# Shaping an antibody interface against a bacterial DUF1330 protein

Target sequence, a bacterial DUF1330 domain-containing protein: MSVLVLVQGNPKPDKAEILQQYQQVARAVIGKHGGQPVARGSGIGSLHGAHKWQVGIVIRFPDEASVRAWYADPDYQKVLPLRDQAYGEGELEITMFQE

Starting antibody Fv: VH: EVQLQQSGPELVQPGASVKISCKTSGYTFTLFSMHWVKQSHGKSLEWIGGIEPDDGETSYKQSFKDKATLTVDKSSSTAYMELNSLTSEDSAVYYCATSYLAYWGQGTLVTVSA VL: DILLTQSPAILSVSPGERVSFSCRASQSIVHHLHWFQQRINGSPRLLIEYVSNLLSGIPSRFSGSGSGTDFTLTINSVESEDIADYYCQQDRYSPSTFGSGTKLEIK

Predicted complex (target, then binder):
Amino acid sequence: MSVLVLVQGNPKPDKAEILQQYQQVARAVIGKHGGQPVARGSGIGSLHGAHKWQVGIVIRFPDEASVRAWYADPDYQKVLPLRDQAYGEGELEITMFQE
Amino acid sequence: EVQLQQSGPELVQPGASVKISCKTSGYTFTLFSMHWVKQSHGKSLEWIGGIEPDDGETSYKQSFKDKATLTVDKSSSTAYMELNSLTSEDSAVYYCATSYLAYWGQGTLVTVSA
Amino acid sequence: DILLTQSPAILSVSPGERVSFSCRASQSIVHHLHWFQQRINGSPRLLIEYVSNLLSGIPSRFSGSGSGTDFTLTINSVESEDIADYYCQQDRYSPSTFGSGTKLEIK
């Protein structure tokens, strides 16, 4: 049973190089664990709710165990300080949905 | 911008050693492993080995364990590969590449002449 | 060591044609199959990782498919800038290995 991972974020504009370093590793580790990007977009506004997200990404994984293996992967964990530099508190949500 | 700048071409005698450098910029050197790849003329690519810059831990393809030595200098964000006891079979282009082979250096031609 | 067999060795096509590159592994590598492009005098360039995931900046005319032992890279409509050698690579098992390559020519 596939799991969809939804990534919504507002990266800091002055941290683009840090973000790229993080994303290079994140992309590779997601793929390593069977994640497949299915959609990506730039924010164009909010219809309801407090957040106006600048980036939205949808990734399909084969199951929840694969999502958790990605998140626990030492290569991914090693670059979390870069993620924290690229995003402010409350400016990144990564959530899972059963498909 | 991630850049991997390799040292220039080498023309060497059989039996000699060569040390190739790979200077990096545009990313945090210690967070990404470095790998080395050989390409002989008219042949495919061959993985030689990799090194973790933070602790210097290495891994090698068995056929290169006695041929190649991988090191890093964290202060200069530079990776090195030394090839020893060169023969004509070592004539090739050698590449450095980051984790997951995402970014590559421009290659270093090594020519071993009789 | 995992042997990756690429076929054919040379593909010769006209601009705008659809072309497919085959890579077969000597045993299952699941989805740990990646595709590289190497233009004349250039370094290898990662195009696709994990069978079907295109790298940023790679044109959408490139796609990948397959699983287990049989993998395909496809260019939907070949352009002249696609003249290059194409390699598959696996990293499921150590040592990582590359296929022998397929040369794309435009006639």
């Amino acid at each position: 049973m596939s799991v969809l991972v939804l990534v919504q974020g507002n990266p800091k504009p002055d941290k683009a190089e840090i973000l790229q370093q993080y994303q290079q590793v994140a992309r590779a580790v997601i793929g390593k664990h069977g994640g497949q990007p299915v959609a990506r977009g730039s924010g164009i506004g909010s219809l309801h709710g407090a957040h106006k997200w600048q980036v939205g990404i949808v990734i399909r994984f084969p199951d929840e165990a694969s999502v958790r293996a990605w998140y626990a992967d030492p290569d991914y964990q090693k670059v979390l300080p870069l993620r924290d530099q690229a995003y402010g508190e409350g400016e990144l949500e990564i959530t899972m949905f059963q498909e | 911008e991630v850049q991997l700048q390799q040292s220039g071409p080498e023309l060497v005698q059989p039996g000699a050693s060569v040390k190739i450098s790979c200077k990096t910029s545009g990313y945090t050197f210690t967070l990404f492993s470095m790998h080395w790849v050989k390409q002989s003329h008219g042949k495919s690519l061959e993985w030689i080995g990799g090194i973790e810059p933070d602790d210097g831990e290495t891994s090698y393809k068995q056929s290169f364990k006695d041929k190649a030595t991988l090191t890093v200098d964290k202060s200069s964000s530079t990776a090195y590969m030394e090839l020893n006891s060169l023969t004509s079979e070592d004539s090739a282009v050698y590449y450095c590449a980051t984790s997951y082979l995402a970014y590559w250096g421009q290659g270093t031609l090594v020519t071993v002449s009789a | 060591d995992i042997l990756l067999t690429q076929s054919p060795a040379i593909l010769s096509v006209s601009p705008g044609e659809r072309v497919s590159f085959s890579c077969r592994a000597s045993q299952s590598i699941v989805h740990h199959l990646h595709w590289f492009q190497q233009r004349i005098n250039g370094s290898p360039r990662l195009l696709i990782e994990y069978v079907s995931n295109l790298l940023s900046g790679i044109p959408s005319r490139f796609s990948g498919s397959g699983s287990g032992t049989d993998f395909t890279l496809t260019i939907n409509s070949v352009e002249s800038e696609d003249i290059a050698d194409y390699y598959c690579q696996q990293d499921r098992y150590s040592p990582s290995t590359f296929g022998s390559g397929t040369k794309l020519e435009i006639k």

Antibody residues carry H: for the heavy chain or L: for the light chain, and target residues have no prefix. Numbering is sequential along each chain. All structures and outcomes here were computed, and none was tested experimentally.

The site was mostly helical. One stretch presented polar Q21 and Q24, nonpolar V25, A28 and V29, and then G31, flanked by positively charged R27 and K32. A second contributed D75, K78 and L82. The heavy chain spanned both stretches, while the light chain covered the region from R27 to P37.

Each step altered the best design so far, called the parent.

## CDR-H3, CDR-L2 and their neighbours

Step 1 combined H:S99L and L:N53I. The bottom line was poorer predicted binding, so the parent stayed. In CDR-H3, H:L99 lay against Q21 but lacked the serine's backbone hydrogen bond to Q24. In CDR-L2, L:I53 touched R27 and P37 but gave up the hydrogen bond to the G35 backbone. The salt bridge from H:D54 to K78 also disappeared. The added nonpolar contact may not have repaid these polar losses.

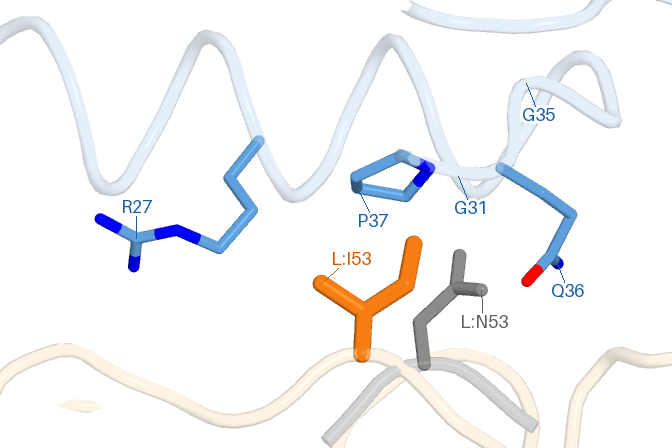
L:N53I, with the old side chain in gray, the new one in orange, and target residues including R27, G35 and P37 in blue. Dashes in these pictures mark polar contacts in a single prediction; the text follows the consensus of the predictions, so the two can differ.

Step 2 introduced H:A102F. In this variant, modelled binding was stronger, and it became the parent. The CDR-H3 alanine had touched only Q24, whereas phenylalanine also reached A28. Nearby, H:Y103 gained a hydrogen bond to Q24 and H:Y100 settled against D75, although CDR-H1 lost some contact with Q21. The larger side chain probably filled space that alanine had left open beside the helix.

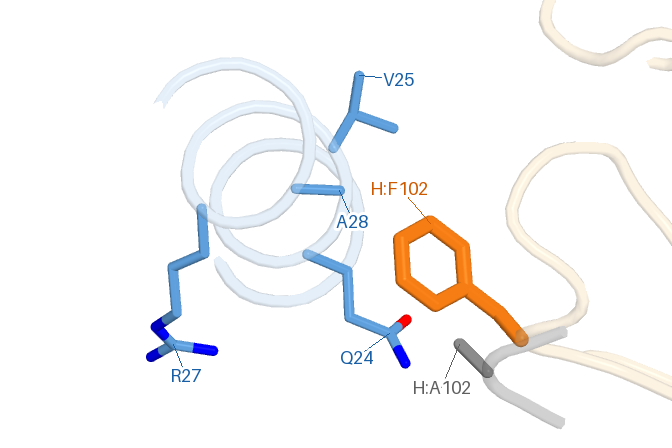
H:A102F beside Q24, V25, R27 and A28.

Step 3 paired H:F32D with L:H32K. Once both were in the sequence, predicted affinity was about unchanged, and neither was kept. In CDR-H1, aspartate only grazed V25, where phenylalanine had rested. In CDR-L1, lysine made fuller contact with K32 than histidine had, despite their like charges. H:T28 regained hydrogen bonding to Q21 while H:Y103 left Q24, so gains and losses may have cancelled.

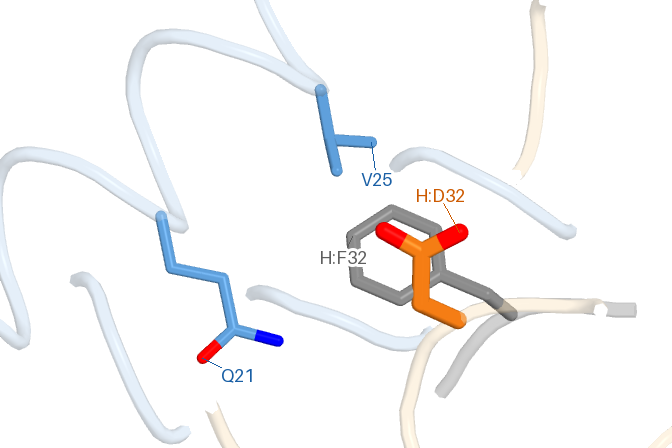
H:F32D near Q21 and V25.

Step 4 made H:F102H and L:E49G. The result was far poorer predicted binding, and the pair was dropped. Histidine stayed against Q24 and hydrogen-bonded to it, but no longer reached A28. The framework glutamate had also touched A28, whereas glycine made no lasting contact. H:Y103 lost its hold on Q24 too. Uncovering A28 was a plausible cost, though neither change could be blamed alone.

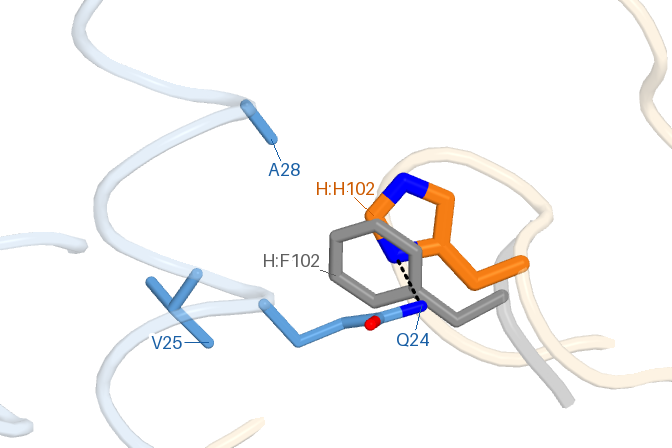
H:F102H with Q24, V25 and A28.

## The K78 side and the central helix

Step 5 combined H:L31W and H:F102Y. In this variant, binding was predicted to be far weaker, and the parent stood. H:L31 had rested on K78 and L82, and H:F102 on Q24 and A28. The variant could not be placed reliably, so its contacts were unknown. Both replacements added bulk, making crowding one possible cause.

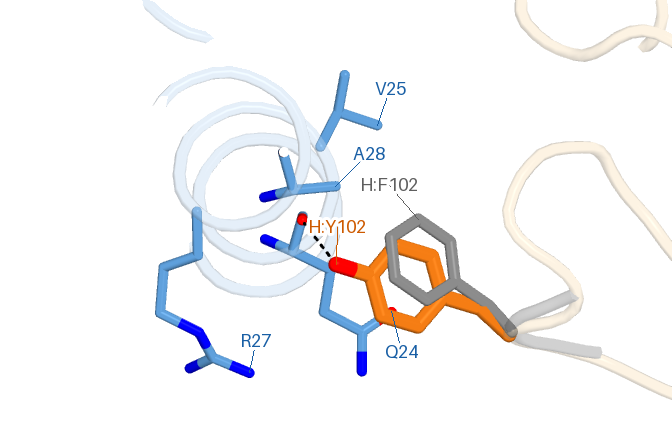
H:F102Y among Q24, V25, R27 and A28.

Step 6 introduced H:E52D in CDR-H2. With it in place, expected affinity was about the same, and glutamate was retained. Both acids formed a salt bridge with K78, suggesting that the flexible lysine could accommodate a shorter partner.

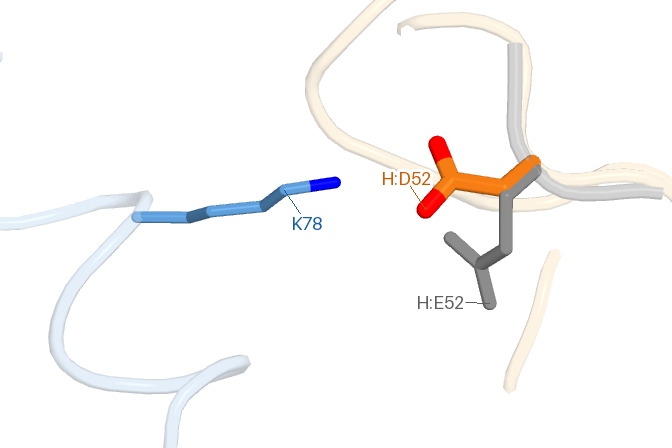
H:E52D next to K78.

Step 7 paired L:E49M with L:Y50F. On balance, predicted binding was essentially unaffected, and the parent stayed. Methionine touched A28 as glutamate had, and phenylalanine covered A28, G31 and K32 just like the CDR-L2 tyrosine. In this parent, neither the acid's charge nor the tyrosine's hydroxyl appeared essential.

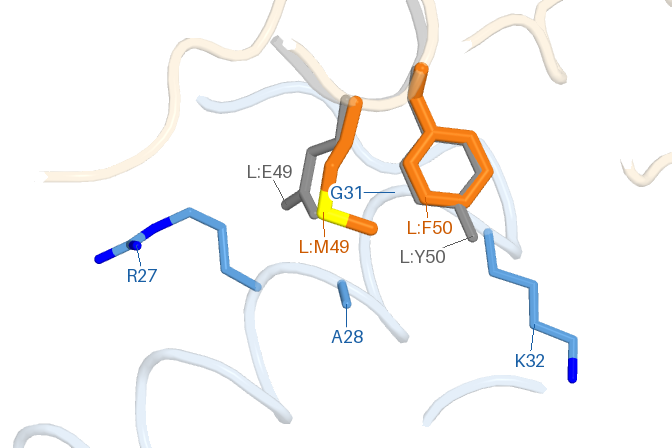
L:Y50F and L:E49M alongside R27, A28, G31 and K32.

Step 8 made H:Y100V and L:N53G. The variant's modelled binding was far weaker than the parent's, and it was discarded. H:Y100 had lain against A28 and D75 and hydrogen-bonded to the latter, while L:N53 only skimmed the target. No dependable arrangement emerged for the variant. Valine lacks tyrosine's reach and hydroxyl, making it the likelier cause, although the changes were not separated.

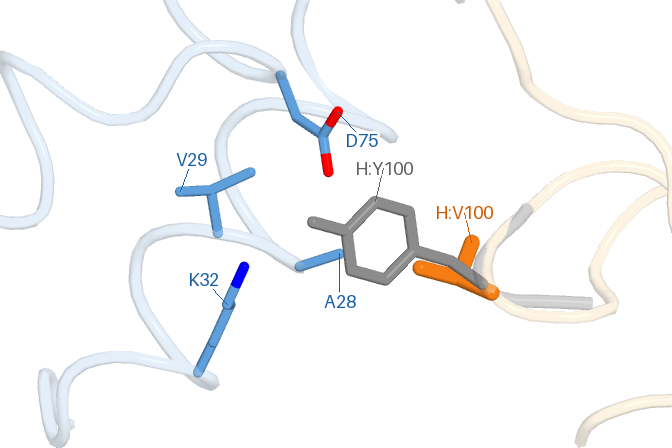
H:Y100V laid onto the parent's pose, with A28, V29, K32 and D75.

## The heavy chain between V25 and D75

Step 9 combined H:G26S and H:F32L in CDR-H1. Once they were in, predicted affinity was higher, and both were carried forward. H:S26 lost glycine's backbone hydrogen bond to Q21, while H:L32 kept the V25 contact and also reached D75. H:Y27 took over L82 from H:L31, whose backbone now hydrogen-bonded to K78, and L:E49 formed a salt bridge with R27. The benefit may have come from this wider resettling and could not be assigned to either change.

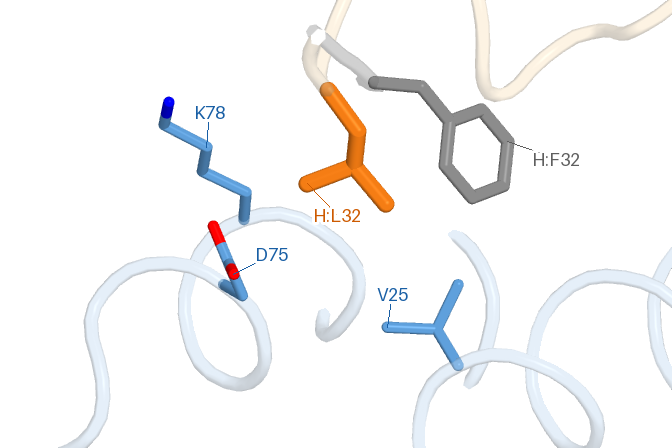
H:F32L with V25, D75 and K78.

Step 10 paired H:Y100T with L:L55F. The bottom line was far poorer computed binding, so neither was kept. Threonine only brushed A28, giving up tyrosine's contacts with V29 and D75, including the hydrogen bond. The salt bridge from H:E52 to K78 also vanished. In CDR-L2, leucine and phenylalanine alike scarcely reached R27, which pointed to the missing tyrosine as the probable cause.

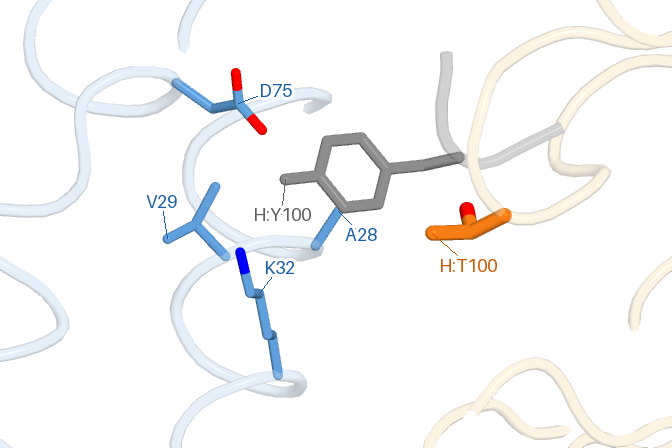
H:Y100T near A28, V29, K32 and D75.

## The light chain over G31 and K32

Step 11 made L:Y50R and L:S52G. In this variant, expected binding was far weaker, and the parent remained. L:Y50 had covered A28, G31 and K32, while L:S52 had only a glancing contact with Q36. The new complex was too uncertain to interpret. Lacking a side chain, G31 leaves room for a flat ring, and arginine may have fitted poorly there between R27 and K32, which share its charge.

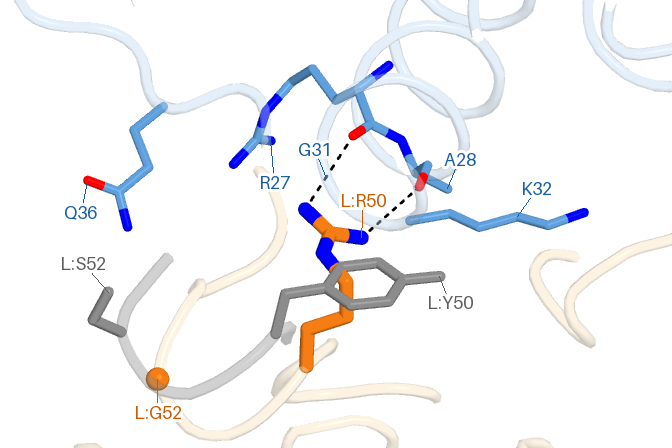
L:Y50R and L:S52G with R27, A28, G31, K32 and Q36.

Step 12 combined L:E49Q and L:Y50D. With both in the sequence, predicted affinity was far lower, and they were dropped. The changes removed the charge that had paired with R27 and the ring that had covered G31, and no trustworthy placement resulted. Since step 7 had tolerated a neutral replacement for L:E49, albeit in an earlier parent, losing the ring seemed the larger problem.

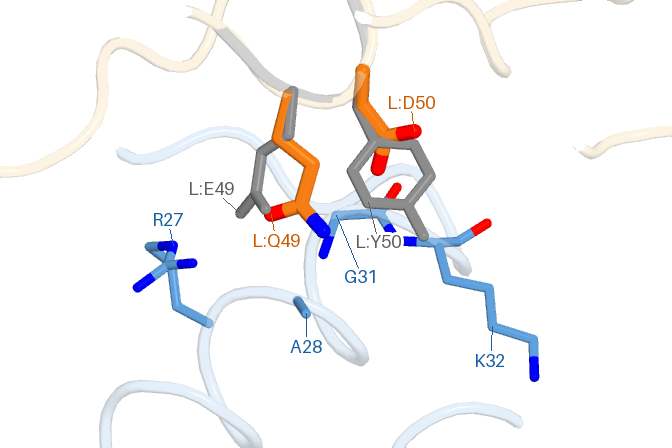
L:Y50D and L:E49Q laid onto the parent's pose, beside R27, A28, G31 and K32.

## Along the helix from Q21 to K32

Step 13 paired H:Y103W with L:H32F. The outcome was improved predicted binding, and this variant became the parent. At the end of CDR-H3, tryptophan gave up tyrosine's hydrogen bond to Q24 but lay across both Q21 and Q24. L:F32 touched K32 less than histidine had. Elsewhere, H:L31 returned to L82, L:N53 hydrogen-bonded to the G35 backbone, and the H:E1 backbone bonded to E17. The broader ring may have suited the glutamines, but its contribution was not isolated.

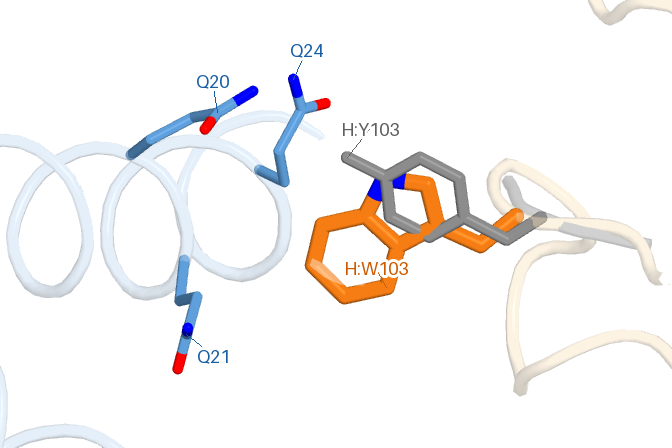
H:Y103W beside Q20, Q21 and Q24.

Step 14 made H:F102Q and L:Y50E. Modelled binding was far weaker than in the parent, which was retained. H:F102 had been resting on Q24 and V25, while L:Y50 covered its usual patch and hydrogen-bonded to the A28 backbone. The variant's position could not be established. Flexible polar side chains presumably replaced these rings poorly, even with K32 available as a partner for glutamate.

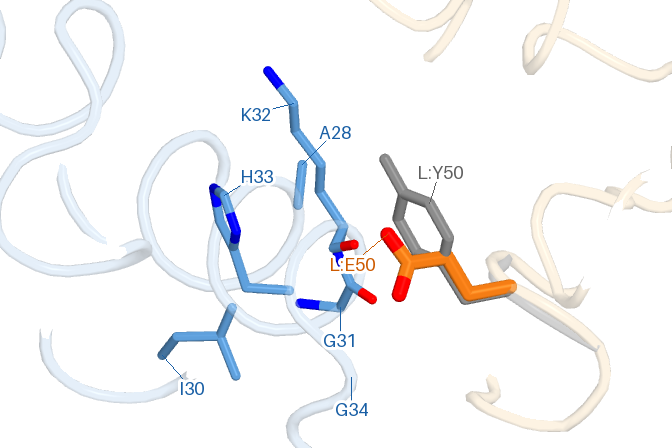
L:Y50E laid onto the parent's pose, with target residues including A28, G31 and K32.

Step 15 combined H:L31Y and H:Y100P. Once they were in place, expected affinity was far lower, and the parent stayed. H:Y31 touched P81 and L82 but left K78. Proline contacted Q24 and A28 without reaching V29 or D75, and both H:L32 and H:F102 came off V25. Losing the link to D75 probably hurt, and proline may also have reshaped the loop, though H:L31Y could have contributed.

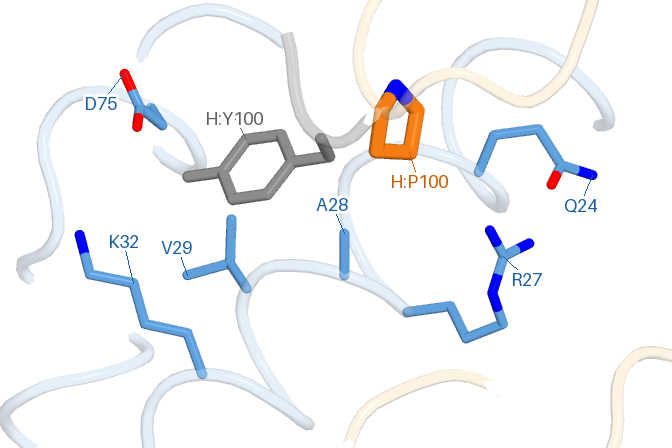
H:Y100P with target residues including Q24, A28, V29 and D75.

## The whole interface

The best design came from step 13 and carried H:G26S, H:F32L, H:A102F, H:Y103W and L:H32F. Its predicted binding was far better than that of the starting Fv.

Final sequence: VH: EVQLQQSGPELVQPGASVKISCKTSSYTFTLLSMHWVKQSHGKSLEWIGGIEPDDGETSYKQSFKDKATLTVDKSSSTAYMELNSLTSEDSAVYYCATSYLFWWGQGTLVTVSA VL: DILLTQSPAILSVSPGERVSFSCRASQSIVHFLHWFQQRINGSPRLLIEYVSNLLSGIPSRFSGSGSGTDFTLTINSVESEDIADYYCQQDRYSPSTFGSGTKLEIK

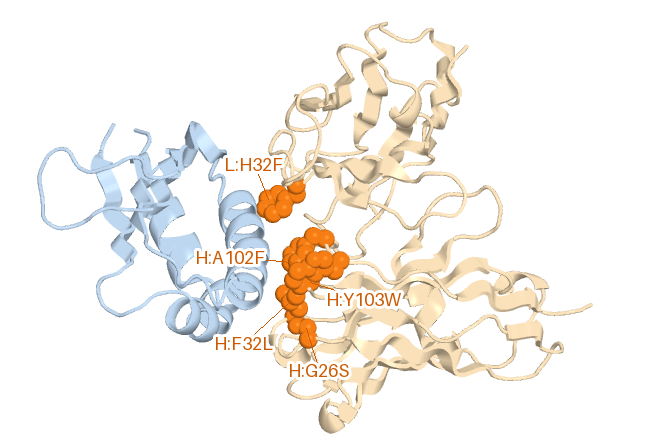
The final complex, with the target in pale blue, the binder in pale orange, and side chains that differ from the start as orange spheres.

The predictions favored aromatic side chains along the central helix: H:Y100 linking A28 and V29 to D75, H:F102 against Q24 and V25, H:W103 across Q21 and Q24, and tyrosine or phenylalanine at L:50 over G31 and K32. Around this core, the favored design placed H:L31 on K78 and L82, H:L32 on V25, acids opposite K78 and R27, and L:N53 at the G35 backbone. H:32 and L:32 appeared more permissive, and either acid served at H:52.

The predictions disfavored small side chains at H:100, charged ones at L:50, and more polar replacements for H:F102, even tyrosine. They also argued against trading the hydrogen bonds of H:S99 and L:N53 for nonpolar contact. Each of these warnings came from paired changes, and the best supported were those that recurred at H:100, H:102 and L:50.